# Reviewing a helical minibinder against a fungal glutathione peroxidase

Target, a glutathione peroxidase from Agaricomycetes: MIPRLITAAFSARLPASLSFALFSTTASSSNPSQAQFHRMSVKQLVEDAITSNKITIFSKTWCPYSKKAKALLTSEFPDTKTVIYELDEREDGDDIQAYLFQKTGQRTVPNIFVNQKHIGGNDDTQAAFKNGTLTQLVKA

Starting binder, 65 residues: ERRLRFIRRKIREFERISREILRRLERRLRRAGKRSREAVRRAFRSFYNDMRELMEAFLRDLEAA

Predicted complex (target, then binder):
């Protein structure tokens, strides 16, 4: 299976002609158009989350740094909704994390945005709170 | 000594979090196992990525100590 990924027929086809099926392999299915479409959907999800919400955290439920950042934001800004995406509970979580790396240069969780600005991880968020910048962004 | 206590604490934390990641893998495999090879492969890839991120964080904590 794995060494024969390239030979699998990919049954999912775009509205293109049946001749597109000859592009598929027998052991693996990959469709460049479907992969491109999926990446655009993840991009839309992330950008919509960042633009539609004052505070957005991309996190994982097991991560201690994610837990610390969530605790800070919810306790210090209780009147502002903290929107949380638990990437380890999502089927597209790895794709979201890959897009965030492309967008921000940050590979890790937590990955935090406030007022559409990339704050960074837990250490960055704690520092921004201590110097007052985080509060200014939340209240802006 | 002080460093040894720190290392022991980090190992216990690593073990606890590793069990959480494994439980998630188990749940994903249960949901996927009868339906799709892609879902199974995605579950293992996610497990690998999570374990790698955990190990990198653990290493970072030990280097900072």
């Amino acid at each position: 299976m794995i060494p024969r990924l390239i030979t699998a027929a990919f049954s999912a086809r775009l509205p293109a002609s049946l001749s597109f099926a000859l592009f598929s392999t027998t052991a693996s299915s990959s469709n460049p158009s479907q992969a491109q479409f999926h990446r655009m959907s993840v991009k839309q999800l992330v950008e919509d989350a960042i633009t539609s919400n004052k505070i957005t955290i991309f996190s994982k439920t097991w991560c201690p740094y994610s837990k610390k950042a969530k605790a800070l934001l919810t306790s210090e800004f209780p009147d502002t909704k903290t929107v949380i995406y638990e990437l380890d509970e999502r089927e597209d979580g790895d794709d979201i994390q890959a897009y965030l790396f492309q967008k921000t240069g940050q590979r890790t969780v937590p990955n935090i945005f406030v007022n559409q600005k990339h704050i960074g991880g837990n250490d960055d968020t704690q520092a921004a709170f201590k110097n007052g910048t985080l509060t200014q962004l939340v209240k802006a | 000594e002080r460093r040894l206590r720190f290392i022991r604490r980090k190992i216990r934390e690593f073990e606890r979090i590793s069990r959480e990641i494994l439980r998630r893998l188990e749940r994903r495999l249960r949901r996927a196992g009868k339906r799709s090879r892609e879902a199974v492969r995605r579950a293992f890839r996610s497990f690998y990525n999570d374990m790698r991120e955990l190990m990198e964080a653990f290493l970072r904590d030990l280097e900072a100590a």

The binder's two helices met the target around the loop containing Lys60, Thr61 and Trp62, and the adjoining Pro64 and Tyr65. The target's Asp88, Asp94, Gln97, Thr108 and Val109 extended the site. All structures and outcomes here are a model's predictions, plausible but unmeasured.

Each candidate was made from the incumbent, the best design so far, and compared with it. Mutated residues are always the binder's, and the partners they touch are the target's.

## 1. Glu20Asp, Arg24Glu, Arg42Leu, Glu53Trp

Glu20 had rested on Trp62, Arg24 had bonded to Thr61 and Asp88, and Arg42 had grazed Glu91 and Asp95. Glu53 had formed a salt bridge with Lys60, hydrogen-bonded to Gln97 and the Val109 backbone, and touched Thr108.

The candidate ranked worse, with no reliable docking. Placing an acid beside Asp88 and a bulky ring in a polar site could both have hurt.

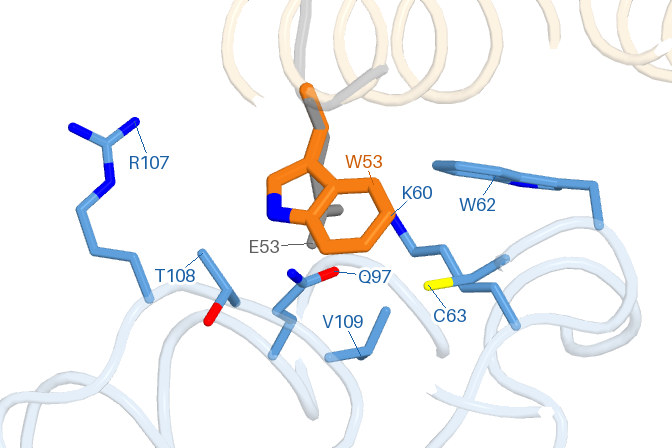
Glu53Trp overlaid on the earlier pose near Lys60, Gln97 and Val109, with the old side chain gray, the new one orange and target residues blue. Each close-up shows one of several predicted models, with close polar atoms joined by dashes; some don't hold up in repeat predictions, and the text doesn't count them.

## 2. Arg16Glu, Ile17Tyr

Arg16 had sat near the like-charged Lys67, and Ile17 against Trp62 and Pro64. Computed binding went down.

Glu16 found no lasting partner, while Tyr17 kept both packing contacts and hydrogen-bonded to Lys67. The binder shifted, perhaps to accommodate the ring, but the contacts do not explain the loss.

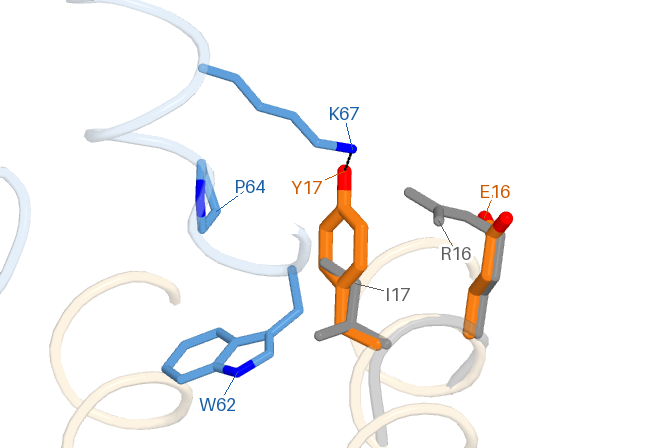
Ile17Tyr and Arg16Glu near Trp62, Pro64 and Lys67, with the old binder overlaid on the new pose.

## 3. Ile21Glu, Ser46Ala, Arg52Asp, Glu53Arg

Ile21 had leaned on Trp62, Ser46 had hydrogen-bonded to Asp94, Arg52 had lain near Arg107, and Glu53 had paired with Lys60. This combination came out far behind in the prediction.

The model could not place it confidently. Plausibly, Arg53 repelled Lys60 and the charged Glu21 made a poor cover for the tryptophan.

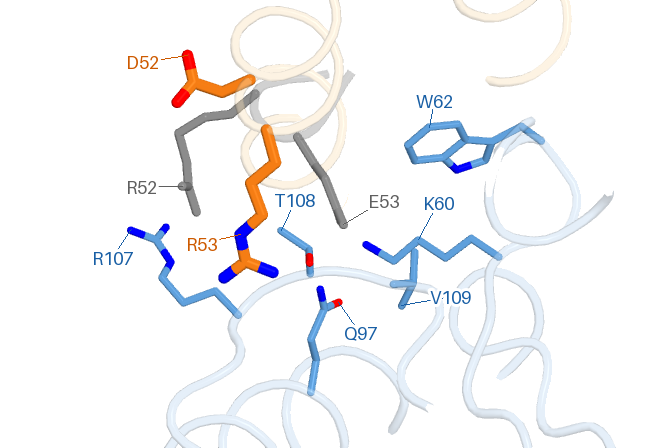
Glu53Arg and Arg52Asp overlaid on the earlier pose near Lys60, Gln97 and Arg107.

## 4. Asp50Arg, Glu53Asp

Both original acids had formed salt bridges with Lys60, and Asp50 had also touched Trp62. The pair was predicted to destabilize the complex severely.

No dependable pose emerged. Arg50 probably put positive charge against the lysine, while the shorter Asp53 may have fallen short of glutamate's partners.

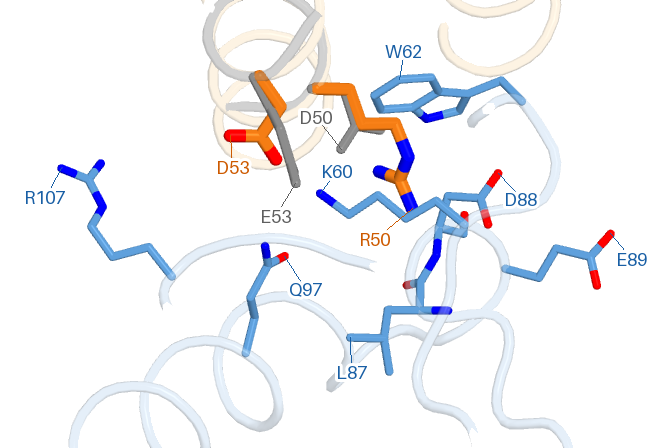
Glu53Asp and Asp50Arg overlaid on the earlier pose near Lys60, Trp62 and Gln97.

## 5. Glu20His, Ala57Met

Glu20 had lain against Trp62, and Ala57 against Tyr65. Computed binding went up sharply, and this candidate became the incumbent.

In a shifted pose, His20 stayed on Trp62 and Met57 reached both Pro64 and Tyr65. The binder's Asp61 also settled against Tyr65, and its Arg16 no longer crowded Lys67. Methionine likely covered nonpolar surface beyond alanine's reach, and histidine may suit an aromatic neighbor better than glutamate. Neither was tested alone.

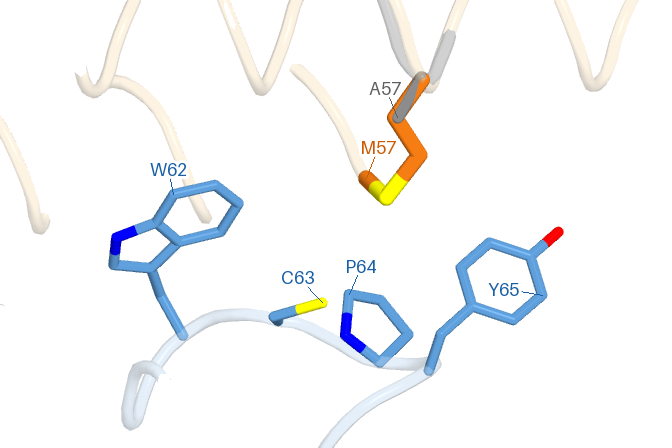
Ala57Met beside the target's Trp62, Pro64 and Tyr65.

## 6. Ile17Val, Ser46Pro

Ile17 had spanned Trp62 and Pro64, while Ser46 had hydrogen-bonded to Asp94. The result ranked worse.

The binder moved, with Val17 touching only Trp62 and Pro46 hardly reaching Asp94. A new hydrogen bond from its His20 to the target's Thr61 apparently could not offset reduced packing and a helix-straining proline.

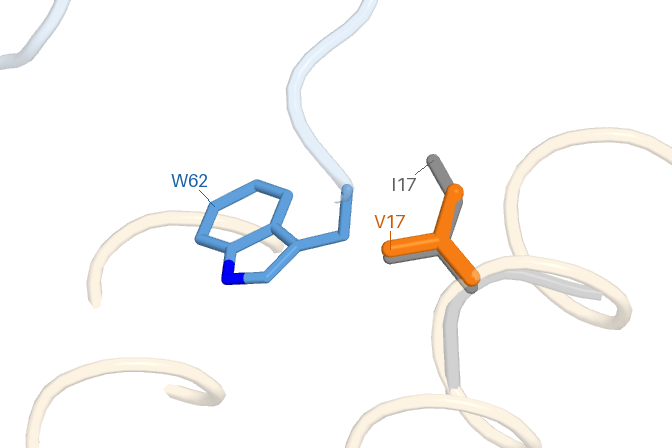
Ile17Val beside Trp62, with the old binder overlaid on the new pose.

## 7. Glu13Arg, Arg42Tyr, Arg45Lys, Leu54Gln

Glu13 had brushed Pro64, Arg42 had skimmed Glu91 and Asp94, and Arg45 had just reached Asp94. Leu54 had rested on Trp62. Together the mutations came out behind in the prediction.

Arg13 packed against Pro64, Tyr42 bonded to the backbone of Glu91 and Asp94, Lys45 stayed marginal, and Gln54 remained on Trp62. However, the pose changed, bringing the binder's Asp50 near the target's Asp94 and breaking its Asn49's hydrogen bond there. That repulsion, or a polar Gln54, may have outweighed the gains.

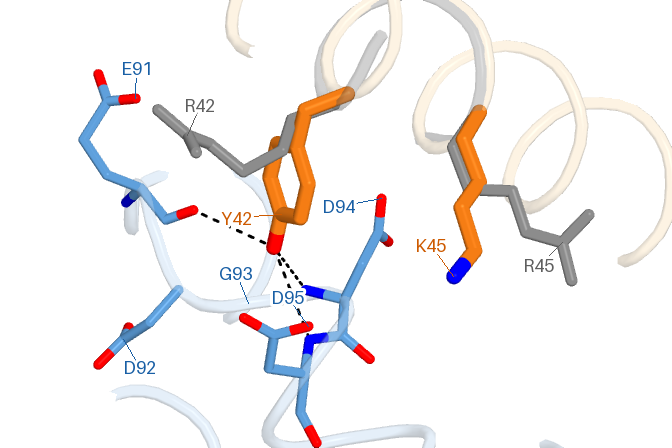
Arg42Tyr and Arg45Lys near Glu91, Asp94 and Asp95, with the old binder overlaid on the new pose.

## 8. His20Leu, Ser46His, Glu53Trp, Asp61Glu

His20 had touched Trp62, Ser46 had bonded to Asp94, Glu53 to Lys60, Gln97 and Val109, and Asp61 to Tyr65. Computed binding fell steeply.

Docking was uncertain, as it had been with Trp53 in candidate 1. That casts suspicion on the bulky ring, although other mutations accompanied it both times.

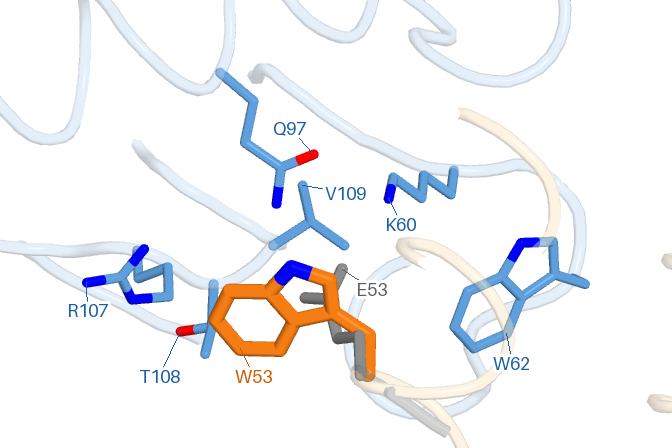
Glu53Trp overlaid on the earlier pose among Lys60, Trp62, Gln97 and Thr108.

## 9. Glu13Asn, Asn49Ile

Glu13 had made glancing contact with Pro64, and Asn49 a hydrogen bond to Asp94. The ranking was essentially unchanged, so the incumbent stayed.

Asn13 had no stable partner, and Ile49 packed against Asp94. The lost hydrogen bond may have been worth little, or the packing made up for it.

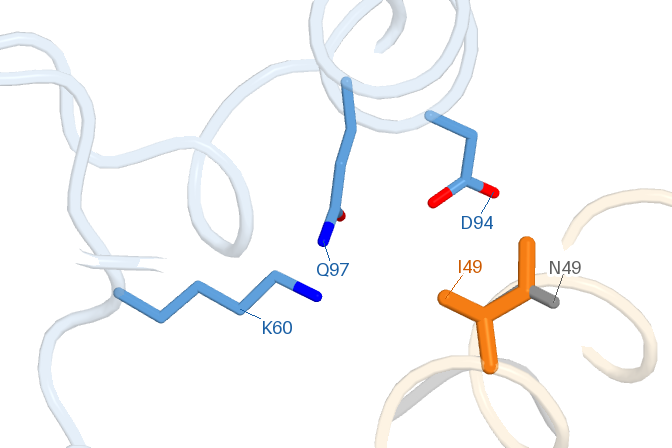
Asn49Ile near the target's Lys60, Asp94 and Gln97.

## 10. Arg45Glu, Glu53Asn

Arg45 had only grazed Asp94, whereas Glu53 had engaged Lys60, Trp62, Gln97, Thr108 and Val109. The candidate ranked far worse.

Glu45 made no lasting contact, and Asn53 kept only Thr108 and the Val109 backbone. The binder's Leu54 left Trp62, and its Arg28 replaced Asn49 as Asp94's partner. Shortening residue 53 may have been costly, as may adding an acid near Asp94.

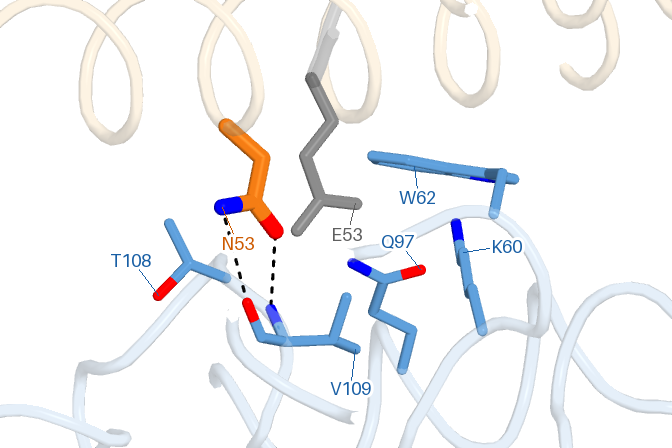
Glu53Asn among Lys60, Gln97, Thr108 and Val109.

## 11. Arg52Tyr, Glu53Gln

Arg52 had been close to the positive Arg107, and Glu53 had paired with Lys60. This candidate came out level in the prediction and was not kept.

Tyr52 had no persistent partner. Gln53, like Asn53, retained only Thr108 and Val109, so those contacts cannot explain the different outcomes. Relief of the Arg107 repulsion may have compensated, along with salt bridges in the shifted pose from the binder's Arg28 and Arg60 to the target's Asp94 and Asp123, respectively.

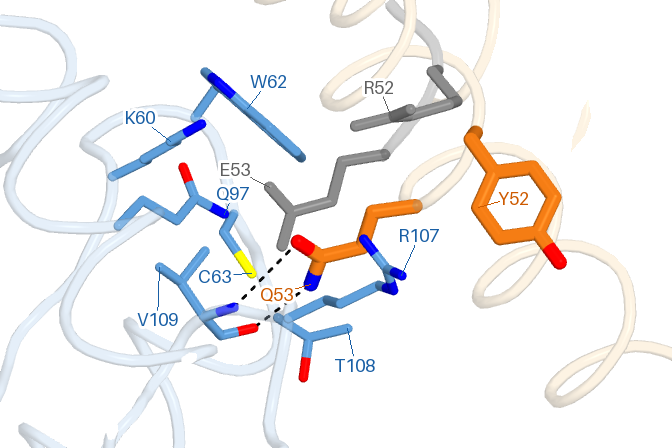
Glu53Gln and Arg52Tyr near Lys60, Arg107, Thr108 and Val109.

## 12. Glu13Asn, Ile21Phe

Glu13 had sat at the fringe of Pro64, and Ile21 on Trp62. The mutations were predicted to destabilize the complex.

Asn13 lost contact and Phe21 stayed on Trp62, while the binder's Asn49 lost its bond to Asp94 and its Asp50 stopped packing against Lys60. Since Asn13 had been tolerated in candidate 9, phenylalanine's bulk was the likelier cause.

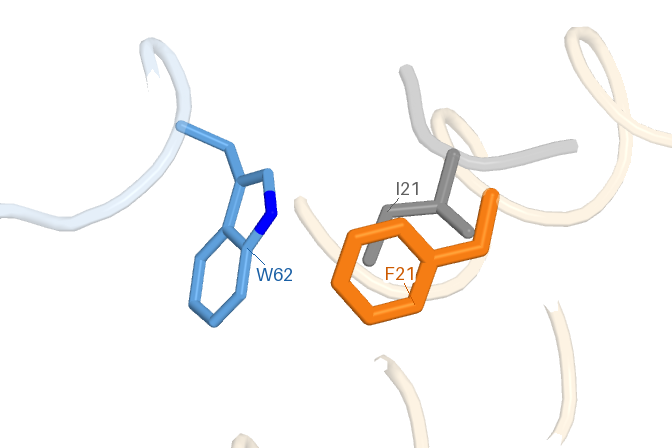
Ile21Phe against the target's Trp62.

## 13. Glu13Asp, Arg42Tyr

Both old residues had been peripheral, Glu13 by Pro64 and Arg42 by Glu91 and Asp94. Computed binding dropped.

Asp13 had no steady partner, and Tyr42 lay against Glu91. At the target's Asp94, a salt bridge from the binder's Arg45 replaced Ser46's hydrogen bond. These exchanges offer no clear explanation, though removing an arginine near an acidic patch may have mattered.

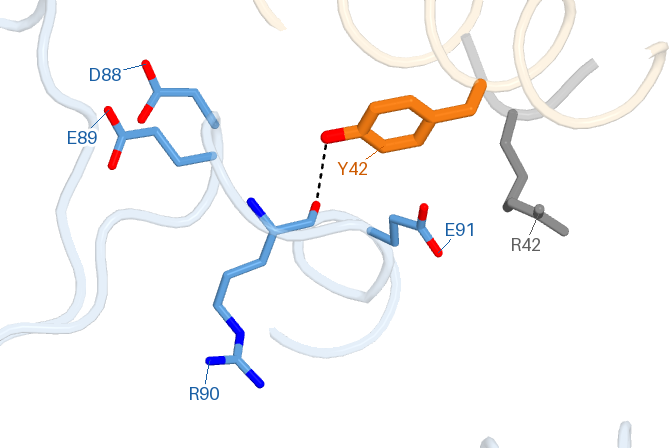
Arg42Tyr beside the target's Asp88, Glu89, Arg90 and Glu91.

## 14. Ile17Leu, Ile21Val, Asp50Pro, Met57Leu

Ile17, Ile21 and Asp50 had all touched Trp62, with Ile17 also on Pro64 and Asp50 paired with Lys60. Met57 had covered Pro64 and Tyr65. The set ranked much worse.

No trustworthy pose was found. Proline probably distorted the second helix, and reshaping several nonpolar side chains at once may have spoiled the fit.

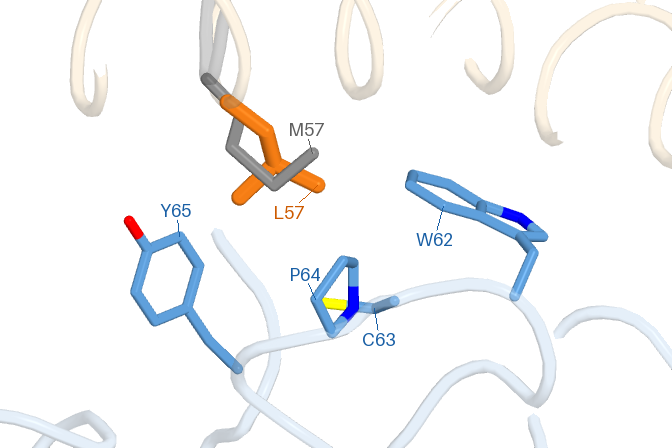
Met57Leu overlaid on the earlier pose near Trp62, Pro64 and Tyr65.

## 15. Asp50Asn, Leu54Ala

Asp50 had formed a salt bridge with Lys60 and, like Leu54, had packed against Trp62. This pair came out ahead in the prediction and became the incumbent.

Asn50 hydrogen-bonded to both Lys60 and Trp62, and Ala54 still touched the tryptophan. As the binder shifted, its His20 bonded to Thr61 and its Arg28 to the Asp88 backbone, though its Ser46 released Asp94. The smaller alanine may have allowed closer seating, and a neutral amide may suit a position near both Lys60 and Asp94.

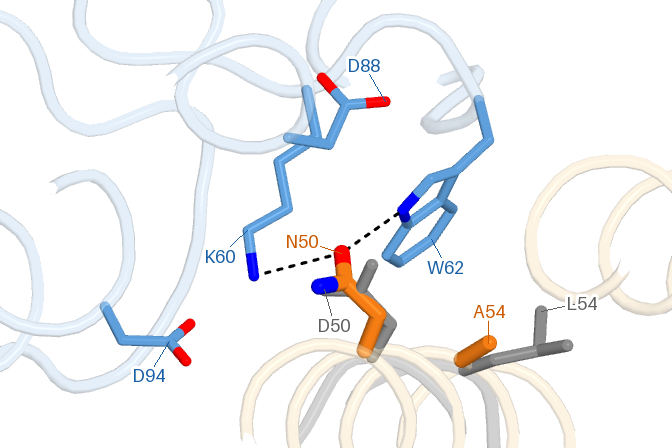
Asp50Asn and Leu54Ala near Lys60, Trp62, Asp88 and Asp94.

## 16. Arg24Thr, Ala43Val, Met55Ala, Phe58Ile

Arg24 had formed a salt bridge and a backbone hydrogen bond with Asp88, and had touched Glu89. The other residues had no stable target partners. The combination was predicted to stabilize the complex and was kept.

Thr24 scarcely reached Asp88 and Glu89, and the other new side chains stayed off the interface. The pose moved, letting the binder's Arg27 pair with Glu89 and its Arg35 with Glu91, while its Glu53 lost the Val109 bond. The shorter threonine, or repacking within the binder, may have allowed this rearrangement.

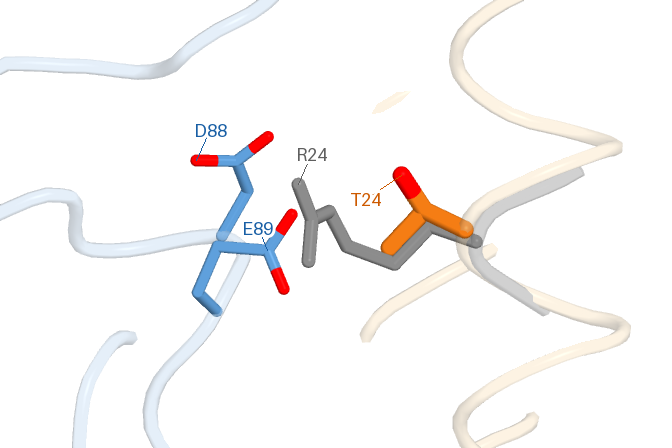
Arg24Thr near Asp88 and Glu89, with the old binder overlaid on the new pose.

## The final design and what the target wants

Candidate 16 was the best overall, carrying the mutations of candidates 5 and 15 along with its own. It ranked far better than the start, with a confidently predicted interface.

Final binder: ERRLRFIRRKIREFERISRHILRTLERRLRRAGKRSREAVRRVFRSFYNNMREAAEMILRDLEAA

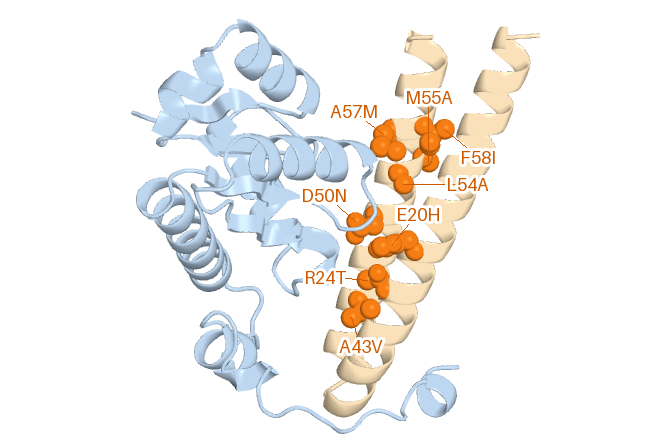
The final complex, with the target pale blue, the binder pale orange and the side chains that differ from the start as orange spheres.

The predictions favor a close fit around the target's Trp62: medium, branched Ile17 and Ile21, a polar ring at His20 that also bonds to Thr61, and a small Ala54. The binder's flexible Met57 extends this cover over Pro64 and Tyr65, and its Asp61 hydrogen-bonds to the tyrosine.

At the target's Lys60, they favor a neutral amide at binder position 50 and a long polar side chain at 53, where glutamate was retained and glutamine tolerated in one combination. The acidic 88–91 loop was best met by the binder's Arg27, Arg28 and Arg35, with a short, neutral residue at 24.

Most mutations came in groups, so individual verdicts remain tentative. With that caveat, the predictions argue against helical prolines, aromatics at binder positions 17, 21 and 42, acids at 21 and 24, arginine facing Lys60, and short or bulky replacements at 53.